Shaping a minibinder for a Flavobacteriales sigma factor sensor

A methionine sat among the lysines and arginines of one target helix, offering a greasy foothold in a highly charged site. The target was the sensor of an ECF-type sigma factor from a Flavobacteriales bacterium, and its partner was a 78-residue helical minibinder. All structures here were modeled, so every effect on binding is a prediction rather than a measurement.

Target sequence: MNTLITRLLSSATLVLASTLTFAQADDMPPIPDDKLEEIKAQKVAYITQKMGFTPEEAQKFWPIYNQYDKELDAARKEMRDFHRGVKKSGTELTEAEATQLIDKELSTRQKELDTRRKYSGEFKKNIGAVRTVKLYQAERDFNKELLKRMRERGGDQRGGGQGGGGRQGGPPPNR

Starting binder: ESLMEKIAAQIMDIRDNIEETGLSQEDIDNVIETFMDAEDELEDLFDFDMYEILMEVIKDKSKTNPVFRRIYEEIEKL

Predicted starting complex, target first:
């Protein structure tokens, strides 16, 4: 059973991917943006609740957090692109090429750390240092919460995210 | 998004399209359990250290598990 499924998936995926890649390479959508949007909504609801943000605080905070998230994603993408390029270049390196790869690795890691430092300053200024620590704890706790929700939804066989999304948050008091 | 959020998105997509994949619910449940165990073990690490360890786990398990292979391939595109 597992071997047959693996063979079918591998063979069909290879043929379809090569054909579709040539026809649609520039227009290929990224991975499931609708799922990432659903998870982002859950994260916004979870962190807003966990932090106890008022609507006014949330309106000031979330634009800053979203920019932080965007800059982290960019730094991580640069690191992934670098690692992918090294993998493709093969095994024959000069000392100069090896030095450049080491330096690039270190600089991409430094870029992520610099981004975290920058936004730790913005968060401290906006919500204070104690609440900034609580924010980082809430981010870690959200990972666990997300996995728990996925395990619970597996029992329902319905797919993730829709029943537990941010739309279940309390209504605004006066719309 | 954190790496765990990207992983979760892939699992949700696979689950929503499971009839097209030929994978079983048990395969998906085993992947979720693996990440829950890894998250517990890695709880004390900083996010970028956790990222490297999780990517190595995903890469290694992708050699023998088609759910992990799909997750690995899709994360590598981002």
């Amino acid at each position: 059973m597992n071997t047959l499924i693996t063979r079918l998936l591998s063979s069909a995926t290879l043929v379809l991917a090569s054909t579709l890649t040539f026809a649609q390479a520039d227009d290929m959508p990224p991975i499931p943006d609708d799922k990432l949007e659903e998870i982002k909504a859950q994260k916004v609801a979870y962190i807003t609740q966990k932090m106890g943000f008022t609507p006014e605080e949330a309106q000031k905070f979330w634009p800053i957090y979203n920019q932080y998230d965007k800059e982290l994603d960019a730094a991580r993408k640069e690191m992934r692109d670098f690692h992918r390029g090294v993998k493709k270049s093969g095994t024959e390196l000069t000392e100069a090429e090896a030095t450049q790869l080491i330096d690039k690795e270190l600089s991409t890691r430094q870029k992520e750390l610099d981004t975290r430092r920058k936004y730790s300053g913005e968060f401290k200024k906006n919500i204070g240092a104690v609440r900034t620590v609580k924010l980082y704890q809430a981010e870690r706790d959200f990972n666990k919460e997300l996995l728990k929700r996925m395990r619970e939804r597996g029992g329902d066989q319905r797919g993730g995210g829709q029943g537990g999304g941010g739309r279940q948050g309390g209504p605004p008091p006066n719309r | 998004e954190s790496l765990m959020e990207k992983i979760a998105a892939q699992i949700m997509d696979i689950r929503d399209n499971i009839e097209e994949t030929g994978l079983s619910q048990e395969d998906i449940d085993n992947v979720i359990e693996t990440f829950m165990d890894a998250e517990d073990e890695l709880e004390d690490l900083f996010d970028f250290d956790m990222y490297e360890i999780l990517m190595e786990v995903i890469k290694d398990k992708s050699k023998t598990n088609p759910v992990f292979r799909r997750i690995y391939e899709e994360i590598e595109k981002l």

Each design made one or two swaps in the current lead, beginning with the starting binder.

1. The first design was G22W/E74N. The binder's loop residue G22 had no lasting contact with the target, while E74 in helix 4 rested against target I31. With these swaps, predicted affinity rose sharply, and the design became the current lead. The binder repositioned, N74 met target M28, and binder E39 and F48 gained contacts, although binder E43 lost its salt bridge to target K144. W22 found no partner, and neither swap could be credited alone.

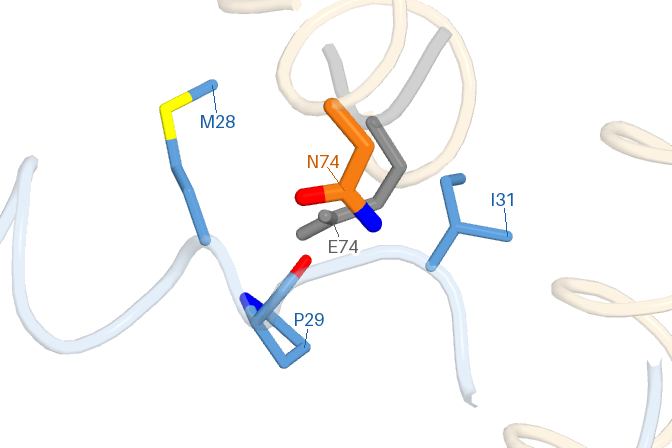
E74N beside target M28, P29 and I31, with the old side chain gray, the new one orange and target residues blue. Dashes in these pictures mark polar contacts in a single prediction; the text counts only contacts that most of the models share.

2. K6I replaced a helix 1 lysine that formed a salt bridge with target D73 but also lay near the like-charged R80. The swap probably left the modeled binder holding on about as tightly, and it was not kept. I6 touched target I31 in a shifted pose. A new hydrophobic contact and less repulsion may have just offset the lost bridge.

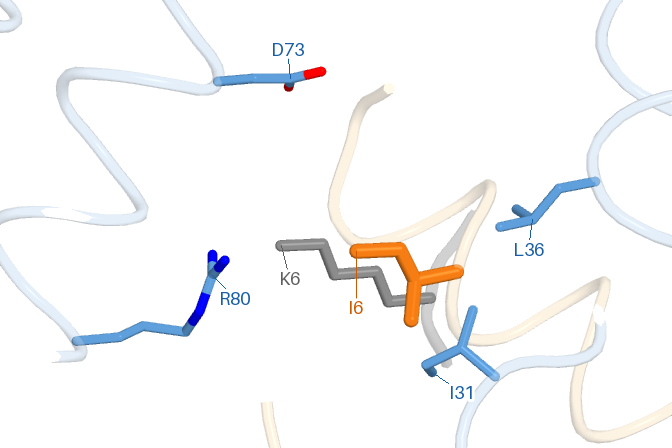
K6I with target I31, L36, D73 and R80.

3. I11V/I32D changed two isoleucines that leaned on target M150, the methionine amid the charges. I11 reached it from helix 1, and I32, in helix 2, also touched target L147 and R151. Modeling suggested that the binder lost a great deal of affinity, so the current lead stood. The variant could not be placed reliably on the target. A carboxylate against hydrophobic side chains was a plausible cause, though shortening I11 may have contributed.

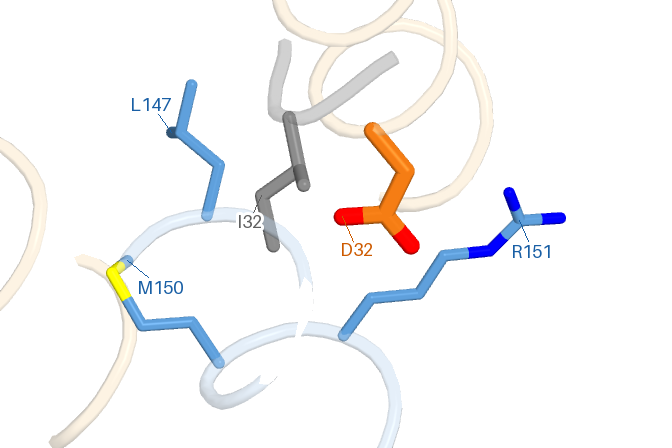
I32D laid onto the earlier design's pose, with target L147, M150 and R151.

4. In A9I/I18H, the helix 1 alanine had nestled against target K35 and L36, while loop residue I18 had no regular partner. Predicted binding went down, and the pair was dropped. I9 reached target I31, L36 and I39, and H18 stayed uninvolved, but the binder moved, separating its M4 from target L147 and its K6 from target D73. The branched side chain at position 9 may have pushed the helix out of place.

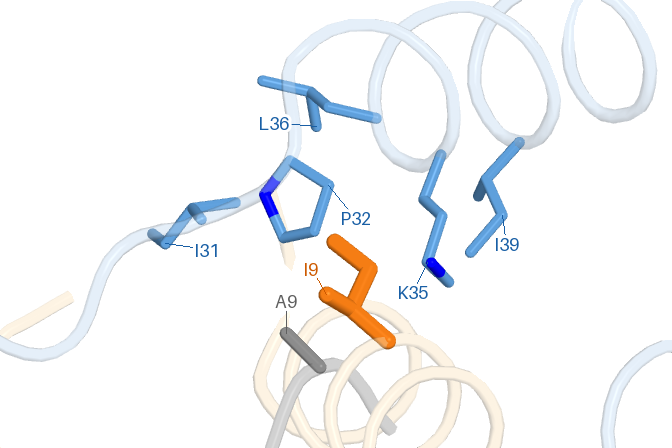
A9I among target I31, P32, K35, L36 and I39.

5. N17Q/K77L altered N17, a helix 1 residue outside the interface, and K77 in helix 4, which touched target M28. With both swaps, computed affinity stayed about where it was, and the current lead was unchanged. Q17 remained free, L77 lay against target P30 and I31, and a change in pose paired binder D44 with target R140. Position 77 seemed to have traded one nonpolar contact for others of similar worth.

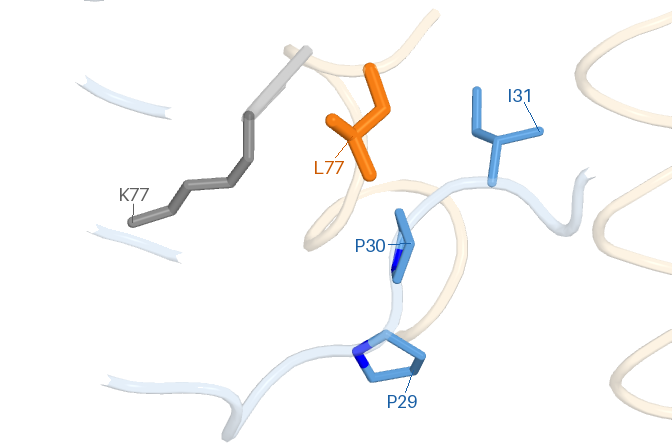
K77L near target P29, P30 and I31, with the old binder laid onto the new pose.

6. E73M replaced a helix 4 glutamate that lay against target M28. The swap was expected to leave binding about as tight as before, and it was set aside. M73 only grazed M28, so the extra hydrophobicity probably buried little surface.

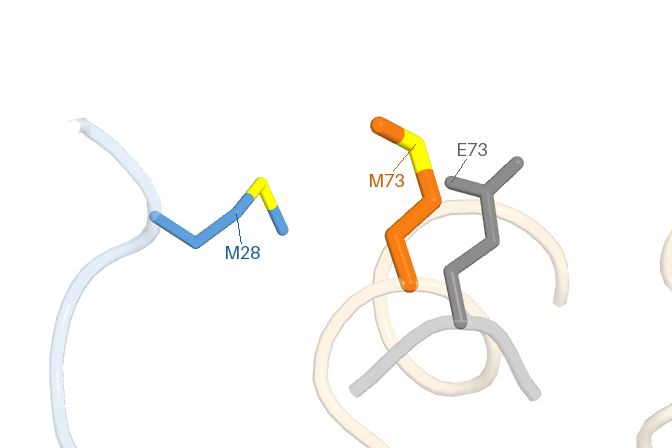
E73M next to target M28.

7. F46D/D47E changed two neighbors at the start of helix 3. Loop residue F46 touched target R116 and Y136, while D47 bridged to target R76 and R116 but sat near the acidic E112. Modeling suggested that the binder gained affinity, and this design became the current lead. In the adjusted pose, D46 paired with target R109, and E47 with R76 and R80. Binder F48 also reached target M79 and H83, and binder E43 recovered its bridge to K144. Two acids plausibly suited this arginine-rich surface, though their separate effects were unknown.

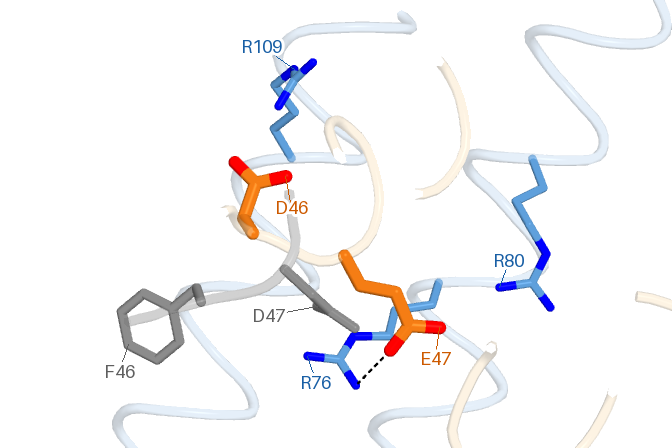
F46D/D47E with target R76, R80 and R109, the old binder laid onto the new pose.

8. M4L/I75D involved M4 in helix 1, which contacted target N143 and L147, and I75 in helix 4, which brushed target R84. Predicted binding stayed put, as did the current lead. L4 kept the same partners, suggesting that either hydrophobic side chain fitted. D75 lay against R84 and made a backbone hydrogen bond with it, to no evident net benefit.

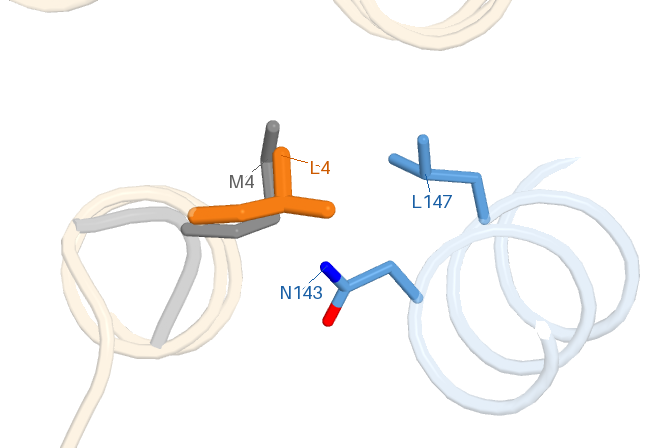
M4L against target N143 and L147.

9. E5Y/E33A replaced two glutamates. E5 in helix 1 lay against target I39 and F142 and formed a salt bridge with K43, and E33 in helix 2 paired with target R151. With these swaps, predicted affinity fell, and neither was carried forward. Y5 added contact with target L146 and hydrogen bonds to K43 and N143, while A33 lost touch and the binder shifted. The new interactions apparently did not make up for the lost charge pairs.

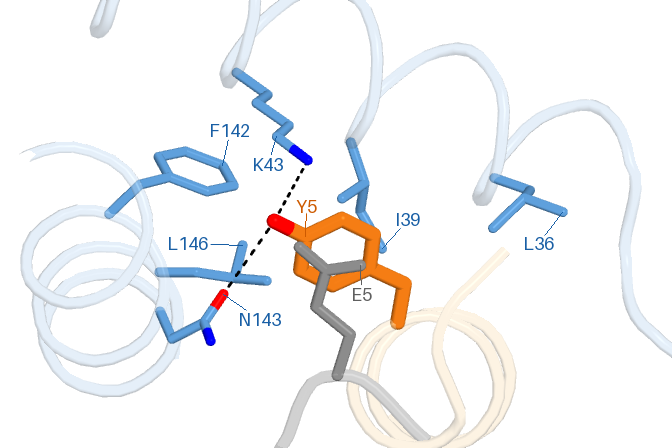
E5Y among target L36, I39, K43, F142, N143 and L146.

10. E1D/E76Q edited both ends of the binder. E1 touched target L36 and made a backbone hydrogen bond with D69, its charge close to both D69 and D73. E76 in helix 4 met target R84 and bridged to K88. The pair probably left modeled binding just as tight, and it was not adopted. D1 behaved much like E1, and Q76 made a backbone hydrogen bond with R84, perhaps compensating for the missing bridge.

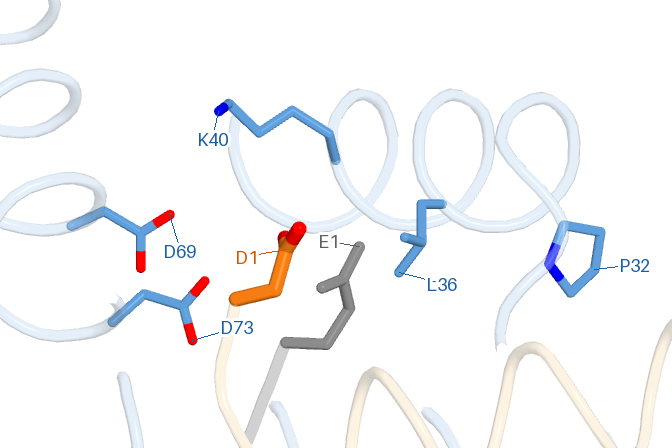
E1D with target P32, L36, K40, D69 and D73.

11. E5I/I11E exchanged an acid and a hydrophobe along helix 1, where E5 had engaged target I39, K43 and F142, and I11 had touched target M150. Modeling suggested a large loss of affinity, and the current lead remained. In the altered pose, I5 kept only I39. E11 still met M150 and bridged to target R153, but binder M12 came away from M150. Losing the K43 bridge and putting a charge beside the methionine could both have been costly.

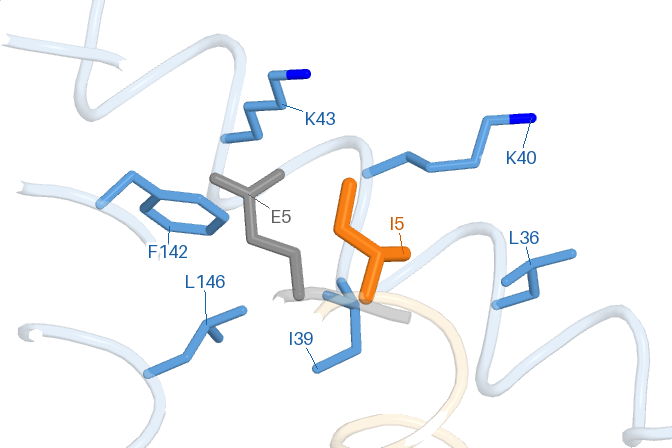
E5I with target L36, I39, K40, K43, F142 and L146, the old binder laid onto the new pose.

12. E39R/D49N changed E39 in helix 2, which lay along target N143 and K144, and D49 in helix 3, which paired with target R109. Computed binding went down steeply, and the design was discarded. The binder moved, R39 retained only N143, and N49 scarcely reached R109. Reversing one negative charge and neutralizing another likely made a poorer match for these basic surfaces.

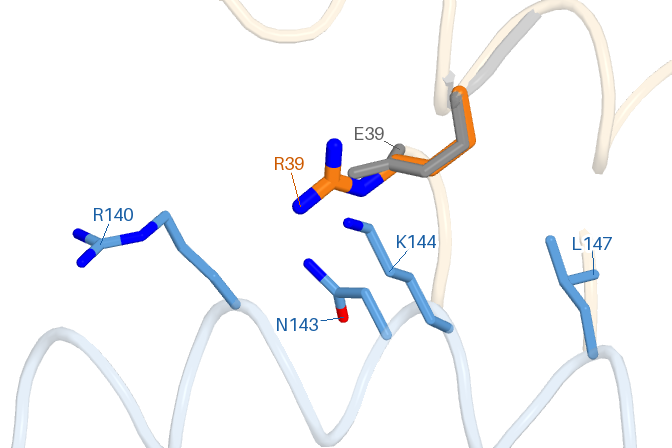
E39R with target R140, N143, K144 and L147, the old binder laid onto the new pose.

13. K6I returned, now in a binder carrying F46D/D47E. As before, K6 bridged to target D73 and sat close to R80. With this swap, predicted affinity rose, making the design the current lead. I6 again met target I31. As the binder resettled, its A9 reached target P32, and the backbone hydrogen bond of its E1 moved from target D69 to D73. The isoleucine's own contact did not explain the difference from design 2, but the pose adopted after F46D/D47E may have made the same trade more favorable.

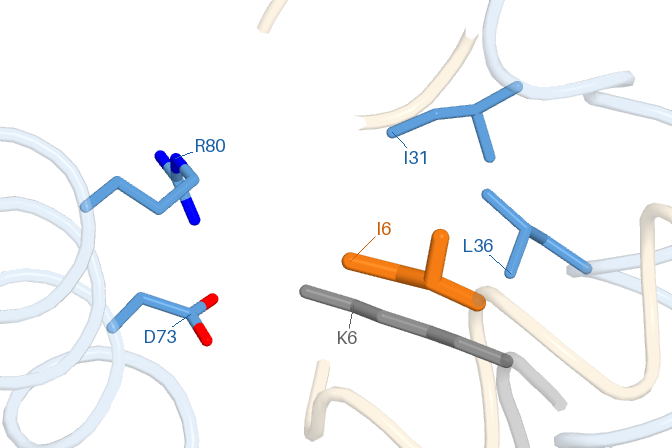
K6I shown alongside target I31, L36, D73 and R80.

14. E1K/D29R reversed two charges. The terminal E1 touched target L36 and made a backbone hydrogen bond with the like-charged D73, while D29 in helix 2 had no stable partner. The swaps were predicted to leave the binder holding about as tightly, and they were not kept. K1 preserved both contacts and R29 made none. A bond made through the backbone may have cared little about side-chain charge.

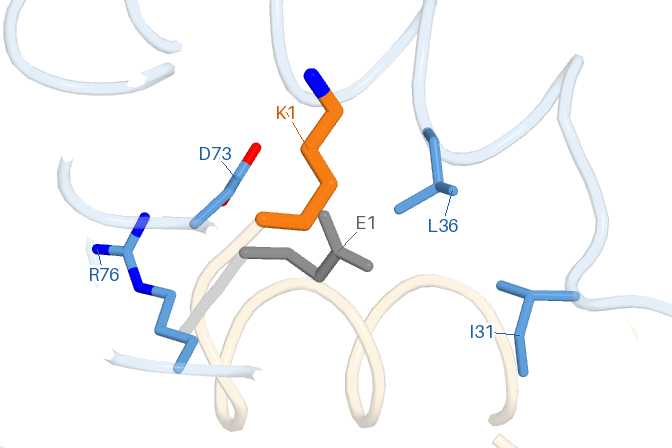
E1K near target I31, L36, D73 and R76.

15. D40S replaced a helix 2 aspartate that formed a salt bridge with target K144. Modeling suggested that the binder retained its affinity, and the current lead stayed in place. S40 made no lasting contact. Binder E39 and E43 also engaged K144, which may have made this bridge dispensable.

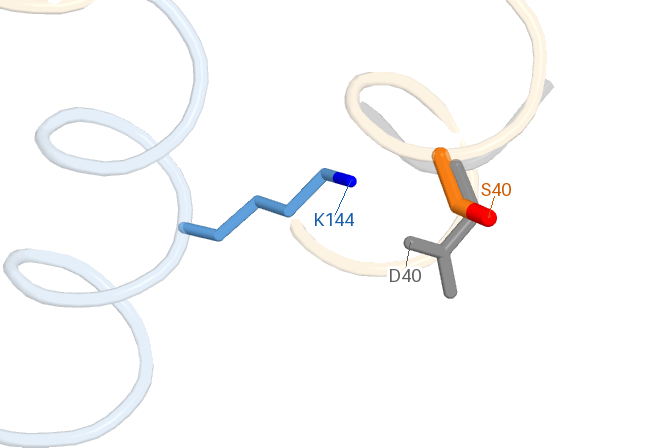
D40S beside target K144.

16. A9S/M55N put polar side chains in place of A9, tucked against target P32, K35 and L36, and M55 in helix 3, which touched target H83. Predicted binding went down, and the pair was left behind. S9 lost P32, and N55 left H83 and only skimmed K87, although binder F48 and E52 reached H83 as the pose changed. Reduced nonpolar packing at either position could have been responsible.

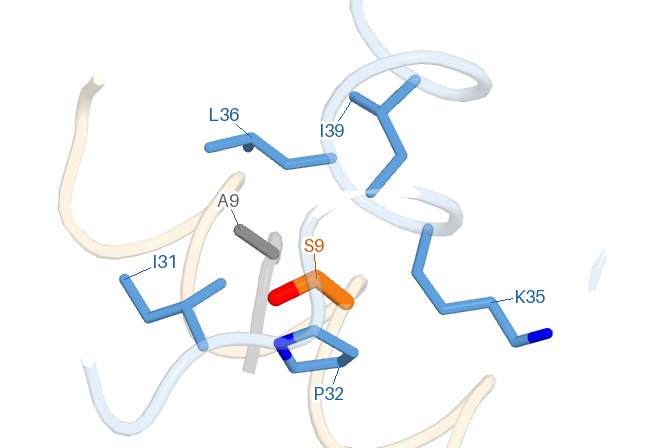
A9S among target I31, P32, K35, L36 and I39.

The best overall was design 13, which carried K6I/G22W/F46D/D47E/E74N and was predicted to bind far better than the start, with a confidently modeled interface.

Final binder: ESLMEIIAAQIMDIRDNIEETWLSQEDIDNVIETFMDAEDELEDLDEFDMYEILMEVIKDKSKTNPVFRRIYENIEKL

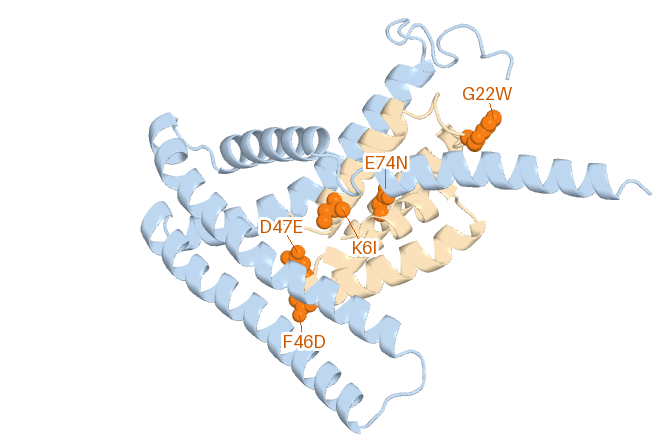
The whole final complex, with the target pale blue, the binder pale orange and side chains that differ from the start as orange spheres.

The predictions favored a binder that covered the target's hydrophobic patches and met its basic residues with acids. Binder M4, A8, I11, M12, I32, F35 and M36 formed a nonpolar face against target L146, L147 and M150. Both designs that put an acid into this face fared far worse, though each carried a second swap. Near target I31 and P32, the models preferred a small alanine at binder position 9 and, once F46D/D47E was present, isoleucine at position 6. Binder F48, Y51 and M55 supplied large side chains for the patch around target M79, F82 and H83.

Around these patches, the favored pattern placed binder E5 opposite target K43, E39 beside K144, and acids at binder positions 46, 47 and 49 facing target R76, R109 and R116. Binder positions 1, 17, 29, 40, 73 and 75 to 77 tolerated the swaps tried. Mostly on the evidence of paired swaps, the predictions argued against adding charge to the face covering target M150, making binder position 9 bulky or polar, or stripping several acids from the surfaces that met the target's lysines and arginines.